Design review of an antibody Fv against a Planctomycetia ZP domain-containing protein

Target, a ZP domain-containing protein from Planctomycetia (possibly one domain of it): MIAIQYKYHDAGLVTATSGPRREASLVFKLCPIIYSEPPTVTLRFGGVFNDHSVSRFIASINNDAIGEDAYLARCDTIQIDTKVPSKDGDIFVFVGLDYFGEIQIHCQHLTELKA

Starting design, with VH and VL each numbered sequentially: VH: QVQLVQSGAEVKKPGSSVKVSCKASGGDDSIYRISWVRQAPGQGLEWMGWISTRYGKTNYAQKFQGRVIITADESSNTAYMELNSLKSEDTAVYYCAKGRHYIDPFIFVSPGGWFEIWGQGTMVTVSS VL: DIVLTQTPLSLPVSLGDQASISCRSSQSLVARSGNSFLHWYLQKPGQSPKLLIYKASNRYSGVPDRFSGSGSGTDFTLKISRVEAEDLGVYFCSQRSPGSPLTFGAGTKLELK

The two are predicted to dock like this:
Amino acid sequence: MIAIQYKYHDAGLVTATSGPRREASLVFKLCPIIYSEPPTVTLRFGGVFNDHSVSRFIASINNDAIGEDAYLARCDTIQIDTKVPSKDGDIFVFVGLDYFGEIQIHCQHLTELKA
Amino acid sequence: QVQLVQSGAEVKKPGSSVKVSCKASGGDDSIYRISWVRQAPGQGLEWMGWISTRYGKTNYAQKFQGRVIITADESSNTAYMELNSLKSEDTAVYYCAKGRHYIDPFIFVSPGGWFEIWGQGTMVTVSS
Amino acid sequence: DIVLTQTPLSLPVSLGDQASISCRSSQSLVARSGNSFLHWYLQKPGQSPKLLIYKASNRYSGVPDRFSGSGSGTDFTLKISRVEAEDLGVYFCSQRSPGSPLTFGAGTKLELK
Repeated sequence: MIAIQYKYHDAGLVTATSGPRREASLVFKLCPIIYSEPPTVTLRFGGVFNDHSVSRFIASINNDAIGEDAYLARCDTIQIDTKVPSKDGDIFVFVGLDYFGEIQIHCQHLTELKA
Repeated sequence: QVQLVQSGAEVKKPGSSVKVSCKASGGDDSIYRISWVRQAPGQGLEWMGWISTRYGKTNYAQKFQGRVIITADESSNTAYMELNSLKSEDTAVYYCAKGRHYIDPFIFVSPGGWFEIWGQGTMVTVSS
Repeated sequence: DIVLTQTPLSLPVSLGDQASISCRSSQSLVARSGNSFLHWYLQKPGQSPKLLIYKASNRYSGVPDRFSGSGSGTDFTLKISRVEAEDLGVYFCSQRSPGSPLTFGAGTKLELK
């Protein structure tokens, strides 16, 4: 069973990175209205099947983020996409950001790490 | 290649509602994020809000919060803007507009903050 | 909200003139990358707006090279090196910064003397 534990609505995207080994990482500071002591949470994606699309999306974020803010973007939503049939642990994650739009990340592994 | 085709002009009485449609055609691609912008006669442009057609998320300008409802039908590639409790100052041309067009099955919208494709506009006249 | 102030509001020209239109933002529009999120549109009479320049200085596909955009941060300029009849209309700047609503300048009408 694959689930994310935290609510990412109105979270601040702190960093976004992609690696050459089909990996991606999104670091969020969670919303202080939702969490009285908002944690910093890392979503780490491994075995990314659509790594070229994910890399392009991450590059656009880093390219167009406003330079004076602590955050690259404001998150609208992150959710596991249950409309697509899952195969042997394959995971489909919708990531929606306020300014940068939406991407579906197709991956083998998703890790949610509290700082 | 993608075109946004809007519904025809409407004349409305104060207190009524209007619903304007915006259909994507020519490219047969799904509408991913559509914005609505209006222009009163002789005036500038005013952003009203957007919808993400993939998951139905909306974002409304504060001025229109509570009066505007933006919806979409992904199966028909059509977005809708409904403005309620019409007043004479709502007389304007209403545009739908779309940002950067991606041909990537996994990136639904990357607007970049500008509009590359505009509908032809729909004149809505509110008069007694 | 981020206010965009355009000057002049009306710019009478003769065909062949050089034209210069200013847009000033109440807040910086510069990204970490150095890009500025300021865009320019032309609305010809009876038509929808059309994108001319995105991210301060990038000409959109099909826009003639007589149009150029410059500026960074808060002060931006659109220049037309030789005005043609098809360039007449109203020019708008716009911005979309994260966390702020999209806003437009009031417009600059380019018209014949």

All structures and binding outcomes here are computer predictions, not measurements.

Mutant 1. Two substitutions, G to F at VH position 112 (CDR-H3) and P to L at VL position 98 (CDR-L3), were together expected to reduce affinity. Neither the starting design nor the mutant docked reliably, so no contacts explained the result. The starting design remained the working design.

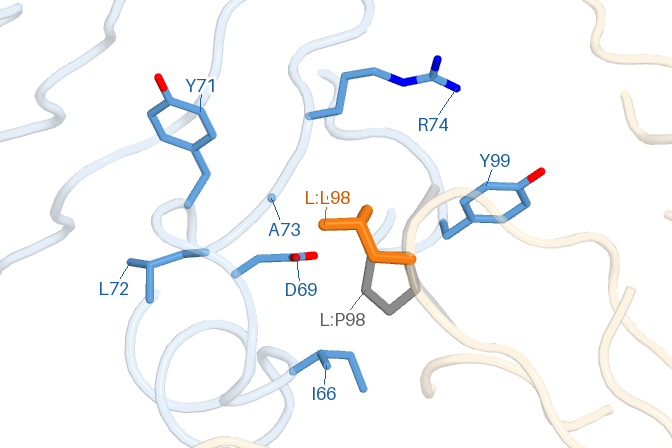
P to L at VL position 98 near target I66, D69 and Y99, with the old side chain gray, the new one orange and target residues blue. These views use one predicted model apiece and draw its polar contacts as dashes; some don't hold up in repeat predictions, and the text doesn't count them.

Mutant 2. Changing V to R at VH position 109, in CDR-H3, was expected to leave affinity about the same. The arginine only grazed target F100, and the working design offered no dependable pose for comparison. The substitution was not kept.

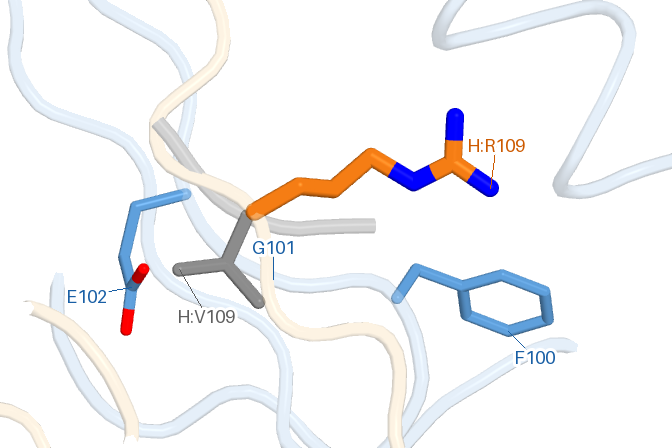
V to R at VH position 109, with target F100, G101 and E102.

Mutant 3. G to L at VL position 99, in CDR-L3, was expected to enhance affinity greatly. Where there had been no settled pose, the leucine now lay against target D69, Y71, A73 and R74. It probably supplied a nonpolar anchor that glycine, lacking a side chain, could not, and it may also have stiffened the loop. This became the working design.

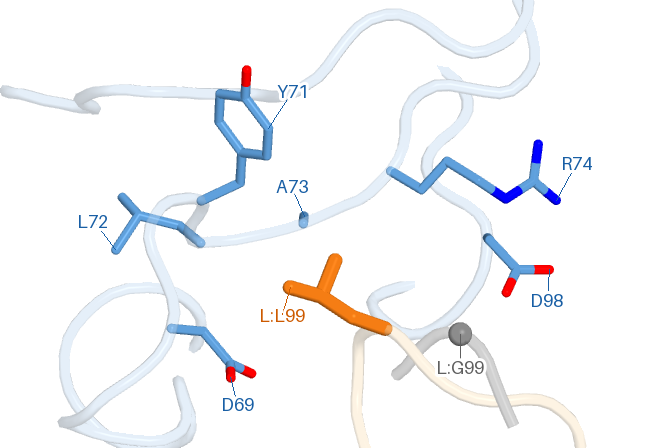
G to L at VL position 99, with target D69, Y71, A73 and R74.

Mutant 4. With R to E at VH position 33, in CDR-H1, affinity was expected to fall sharply. The arginine had formed salt bridges with target D76 and E102 and hydrogen bonds to the backbone of target L97 and D98. The mutant had no reliable pose, plausibly because glutamate could replace none of these bonds and brought negative charge to an acidic patch. Arginine stayed.

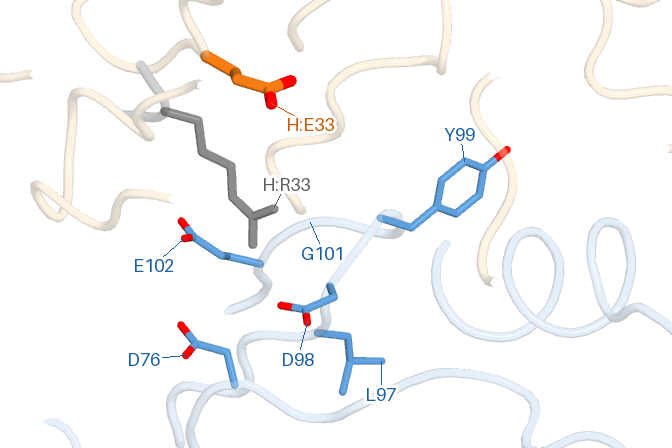
R to E at VH position 33, with target D76, L97, D98 and E102.

Mutant 5. The substitution F to Y at VL position 37, in CDR-L1, was expected to reduce affinity. Both rings rested against target D64, I66 and Y99, and tyrosine added a hydrogen bond to the D64 backbone. The contacts did not explain the loss, although partly burying a hydroxyl can cost more than its bond repays. Phenylalanine was retained.

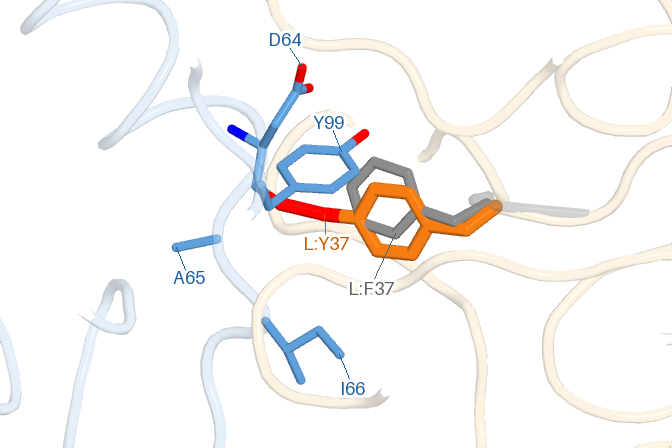
F to Y at VL position 37, with target D64, I66 and Y99.

Mutant 6. Little change in affinity was expected from D to E at VH position 104, in CDR-H3. Either acid made a hydrogen bond to S53 and a salt bridge with R56 on a target helix, so this pose apparently accommodated the longer side chain. The working design kept aspartate.

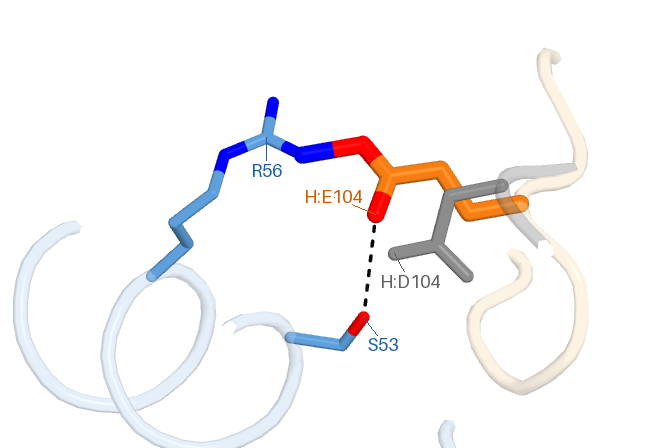
D to E at VH position 104, with target S53 and R56.

Mutant 7. Combining S to D at VH position 52 (CDR-H2) with R to K at VL position 96 (CDR-L3) was expected to reduce affinity. The serine had hydrogen-bonded to target E102, whereas aspartate pressed a like charge against it. The lysine preserved arginine's salt bridge with target D98 and its contact with target Y99. Repulsion was the likelier cause, but the substitutions were not tested apart, and neither was kept.

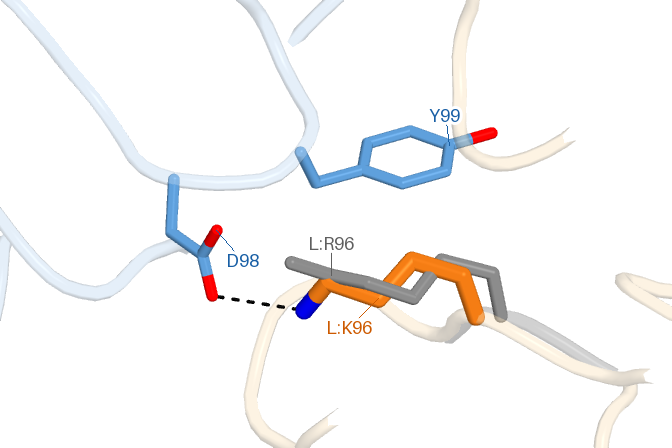
R to K at VL position 96, with target D98 and Y99.

Mutant 8. Replacing K with R at VH position 57, in CDR-H2, was expected to enhance affinity. Lysine had merely leaned on target D76. Arginine formed a salt bridge with it, touched target T77 and hydrogen-bonded to target H9, probably because its broad guanidinium group could reach several partners at once. In CDR-H3, VH F106, F108 and V109 also gained contacts with target S53, Q104 and G101, respectively. The mutant became the working design.

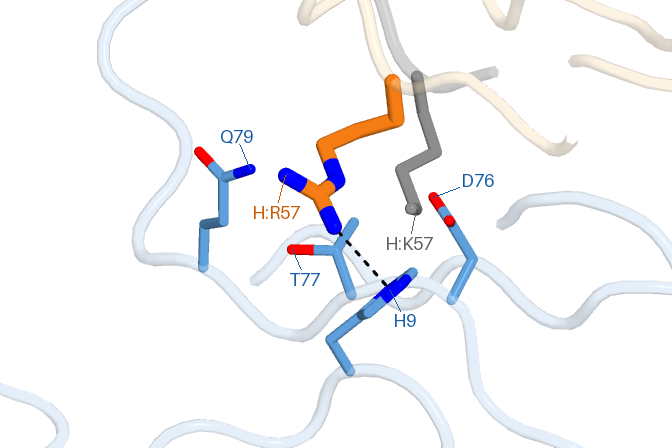
K to R at VH position 57, with target H9, D76 and T77.

Mutant 9. S to Q at VH position 52 and R to N at VH position 54, both in CDR-H2, were jointly expected to reduce affinity. Glutamine touched target E102 but lost serine's hydrogen bond to it. The arginine had made a salt bridge with target D81 and contacted target K83 and F94, while the shorter, neutral asparagine held no lasting contact. Either loss could have mattered, and both substitutions were dropped.

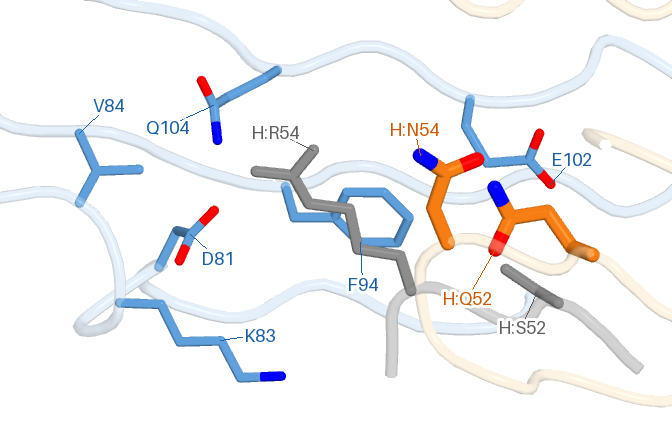
S to Q at VH position 52 and R to N at VH position 54, with target D81, K83, F94 and E102.

Mutant 10. The pairing of S to P at VH position 110 (CDR-H3) and N to R at VL position 35 (CDR-L1) was expected to enhance affinity. The serine had made no stable contact, and proline only brushed target F100, though it may have steadied the loop. The asparagine had scarcely reached target D64, with which arginine now formed a salt bridge. The gain could not be assigned to either substitution, and both entered the working design.

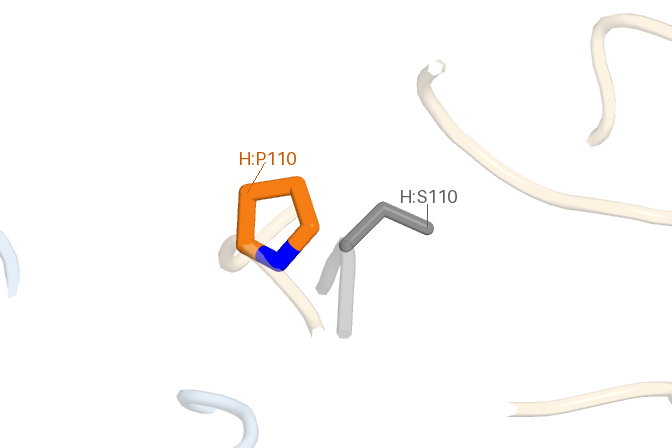
S to P at VH position 110, with no target residue near enough to be drawn.

Mutant 11. D to E at VH position 104, made on the updated working design, was expected to reduce affinity greatly. Aspartate had hydrogen-bonded to target S53, which glutamate hardly touched. VH F106 lost its contacts with target N50 and S53, and VH R54 lost its salt bridge with target D81. Since the same substitution had been neutral in mutant 6, the intervening changes may have left less room for a longer side chain. It was discarded.

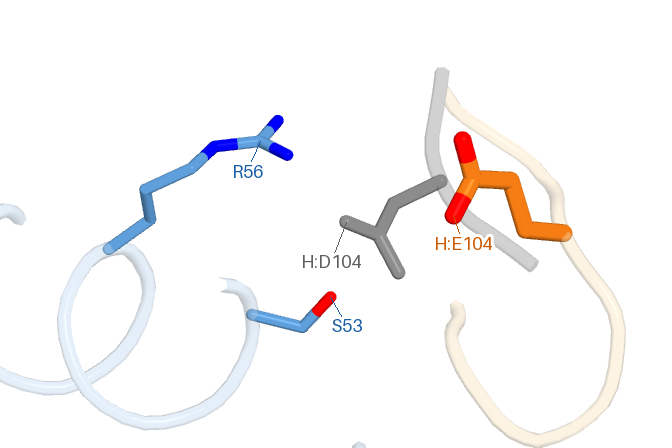
D to E at VH position 104, with target S53 and R56.

Mutant 12. For V to R at VH position 109, also on the updated design, a large drop in affinity was expected. Valine had nestled against target G101 and E102, its backbone hydrogen-bonded to that of E102. Arginine contacted target F100 instead, and VH R33, R54 and Y55 each lost interactions. The bulky side chain probably disrupted the backbone pairing, whereas in mutant 2 there had been no established pose to spoil. Valine remained.

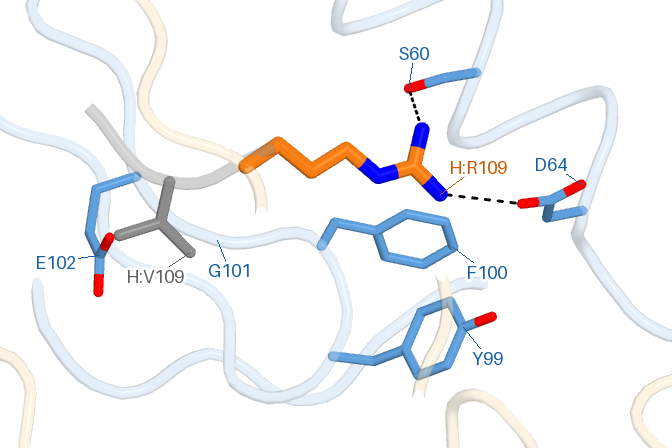
V to R at VH position 109, with target F100, G101 and E102.

Mutant 13. Changing S to Y at VL position 33, in CDR-L1, was expected to reduce affinity. Serine had hydrogen-bonded to the backbone of target N63, including through its own main chain. Tyrosine lay against target N62 and N63 without those bonds, suggesting that a small residue let the backbones approach more closely. The working design was unchanged.

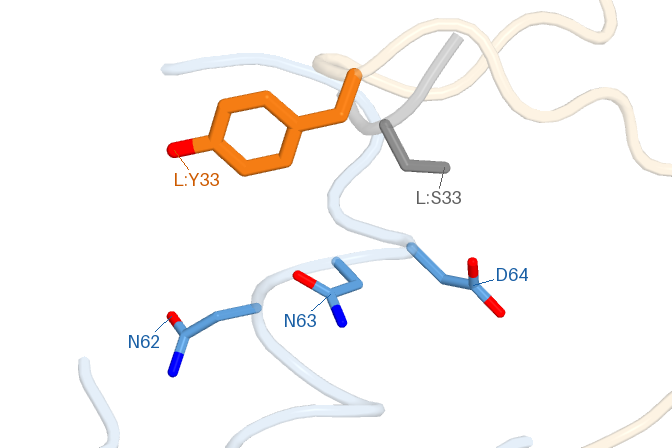
S to Y at VL position 33, with target N62, N63 and D64.

Mutant 14. R to G at VH position 33 was expected to reduce affinity severely. Glycine gave up the salt bridge with target E102 and the bonds to the backbone of target L97 and D98. VH R57 picked up E102, but VH R54 and Y55 lost contacts. Read alongside mutant 4, this suggested that arginine's own bonds mattered, since removing the side chain was costly even without reversing the charge. The substitution was not kept.

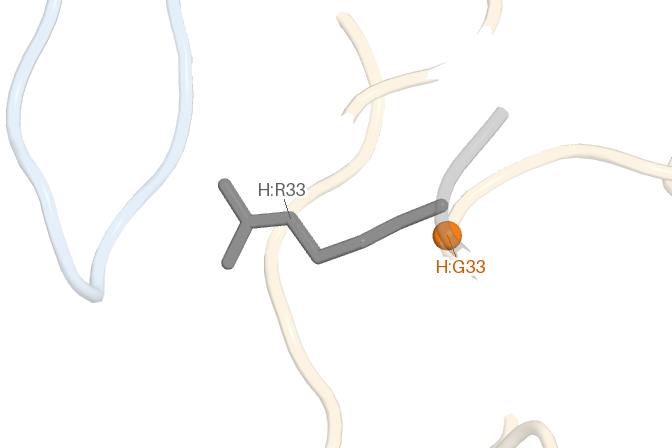
R to G at VH position 33, with the old binder laid onto the new pose and no target residue close enough to be drawn.

Mutant 15. A reduction in affinity was expected from R to S at VL position 32, in CDR-L1. Serine kept the main-chain hydrogen bond with target A65 and added a bond to the backbone of target N62, but lost arginine's packing against target A65 and G67. VH R54 and Y55 also let go of target D81, so the cost may have included a shift of the whole Fv. Arginine was retained.

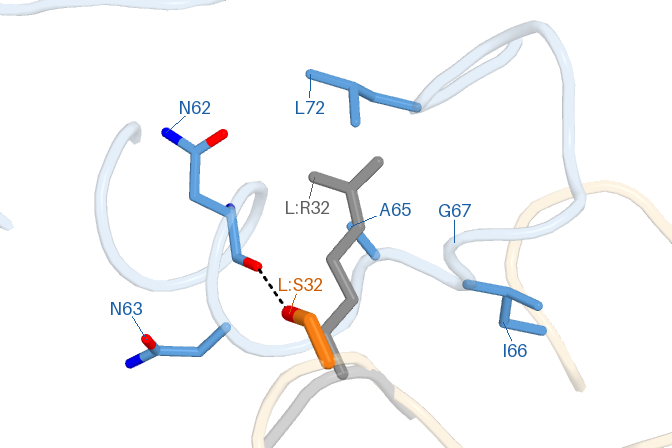
R to S at VL position 32, with target N62, A65 and G67.

The best design was mutant 10, which carried G to L at VL position 99, K to R at VH position 57, S to P at VH position 110 and N to R at VL position 35. Its modelled interface was confident, and it was expected to have far greater affinity than the starting design.

Its sequence: VH: QVQLVQSGAEVKKPGSSVKVSCKASGGDDSIYRISWVRQAPGQGLEWMGWISTRYGRTNYAQKFQGRVIITADESSNTAYMELNSLKSEDTAVYYCAKGRHYIDPFIFVPPGGWFEIWGQGTMVTVSS VL: DIVLTQTPLSLPVSLGDQASISCRSSQSLVARSGRSFLHWYLQKPGQSPKLLIYKASNRYSGVPDRFSGSGSGTDFTLKISRVEAEDLGVYFCSQRSPLSPLTFGAGTKLELK

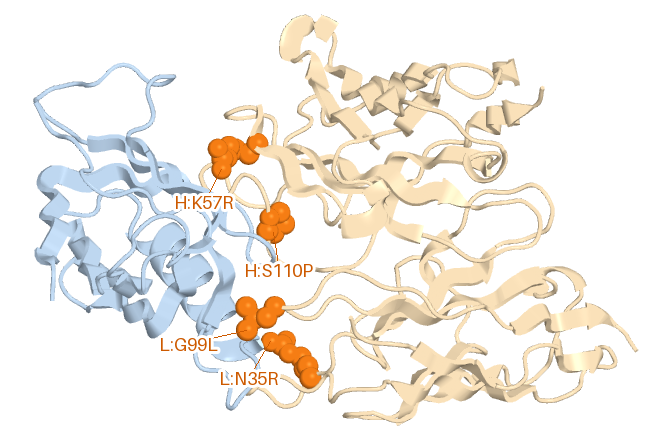
The whole final complex, with the target pale blue, the binder pale orange and side chains that differ from the start as orange spheres.

Overall, the predictions favored positive side chains facing the target's acids: VH R33 at E102, VH R54 at D81, VH R57 at D76, VL R96 at D98 and VL R35 at D64. The evidence was firmest for VH R33 and R57, since the others changed only in paired substitutions. Nonpolar packing was favored from VL L99 near target A73 and from VL F37 against target I66 and Y99, and the long VL R32 was preferred over serine along target A65 and G67. In CDR-H3, VH F106, I107, F108 and V109 provided a hydrophobic run, with backbone bonds to the target strand at E102 and Q104.

Short side chains suited the close hydrogen-bonding sites: VH D104 at target S53, VL S33 at target N63 and probably VH S52 at target E102. The predictions argued against acids near target E102, a hydroxyl at VL position 37 and, once the pose had developed, longer side chains at VH positions 104 and 109 or VL position 33. An added hydrogen bond did not ensure better predicted affinity, and substitutions tolerated in an early design proved costly in a later one.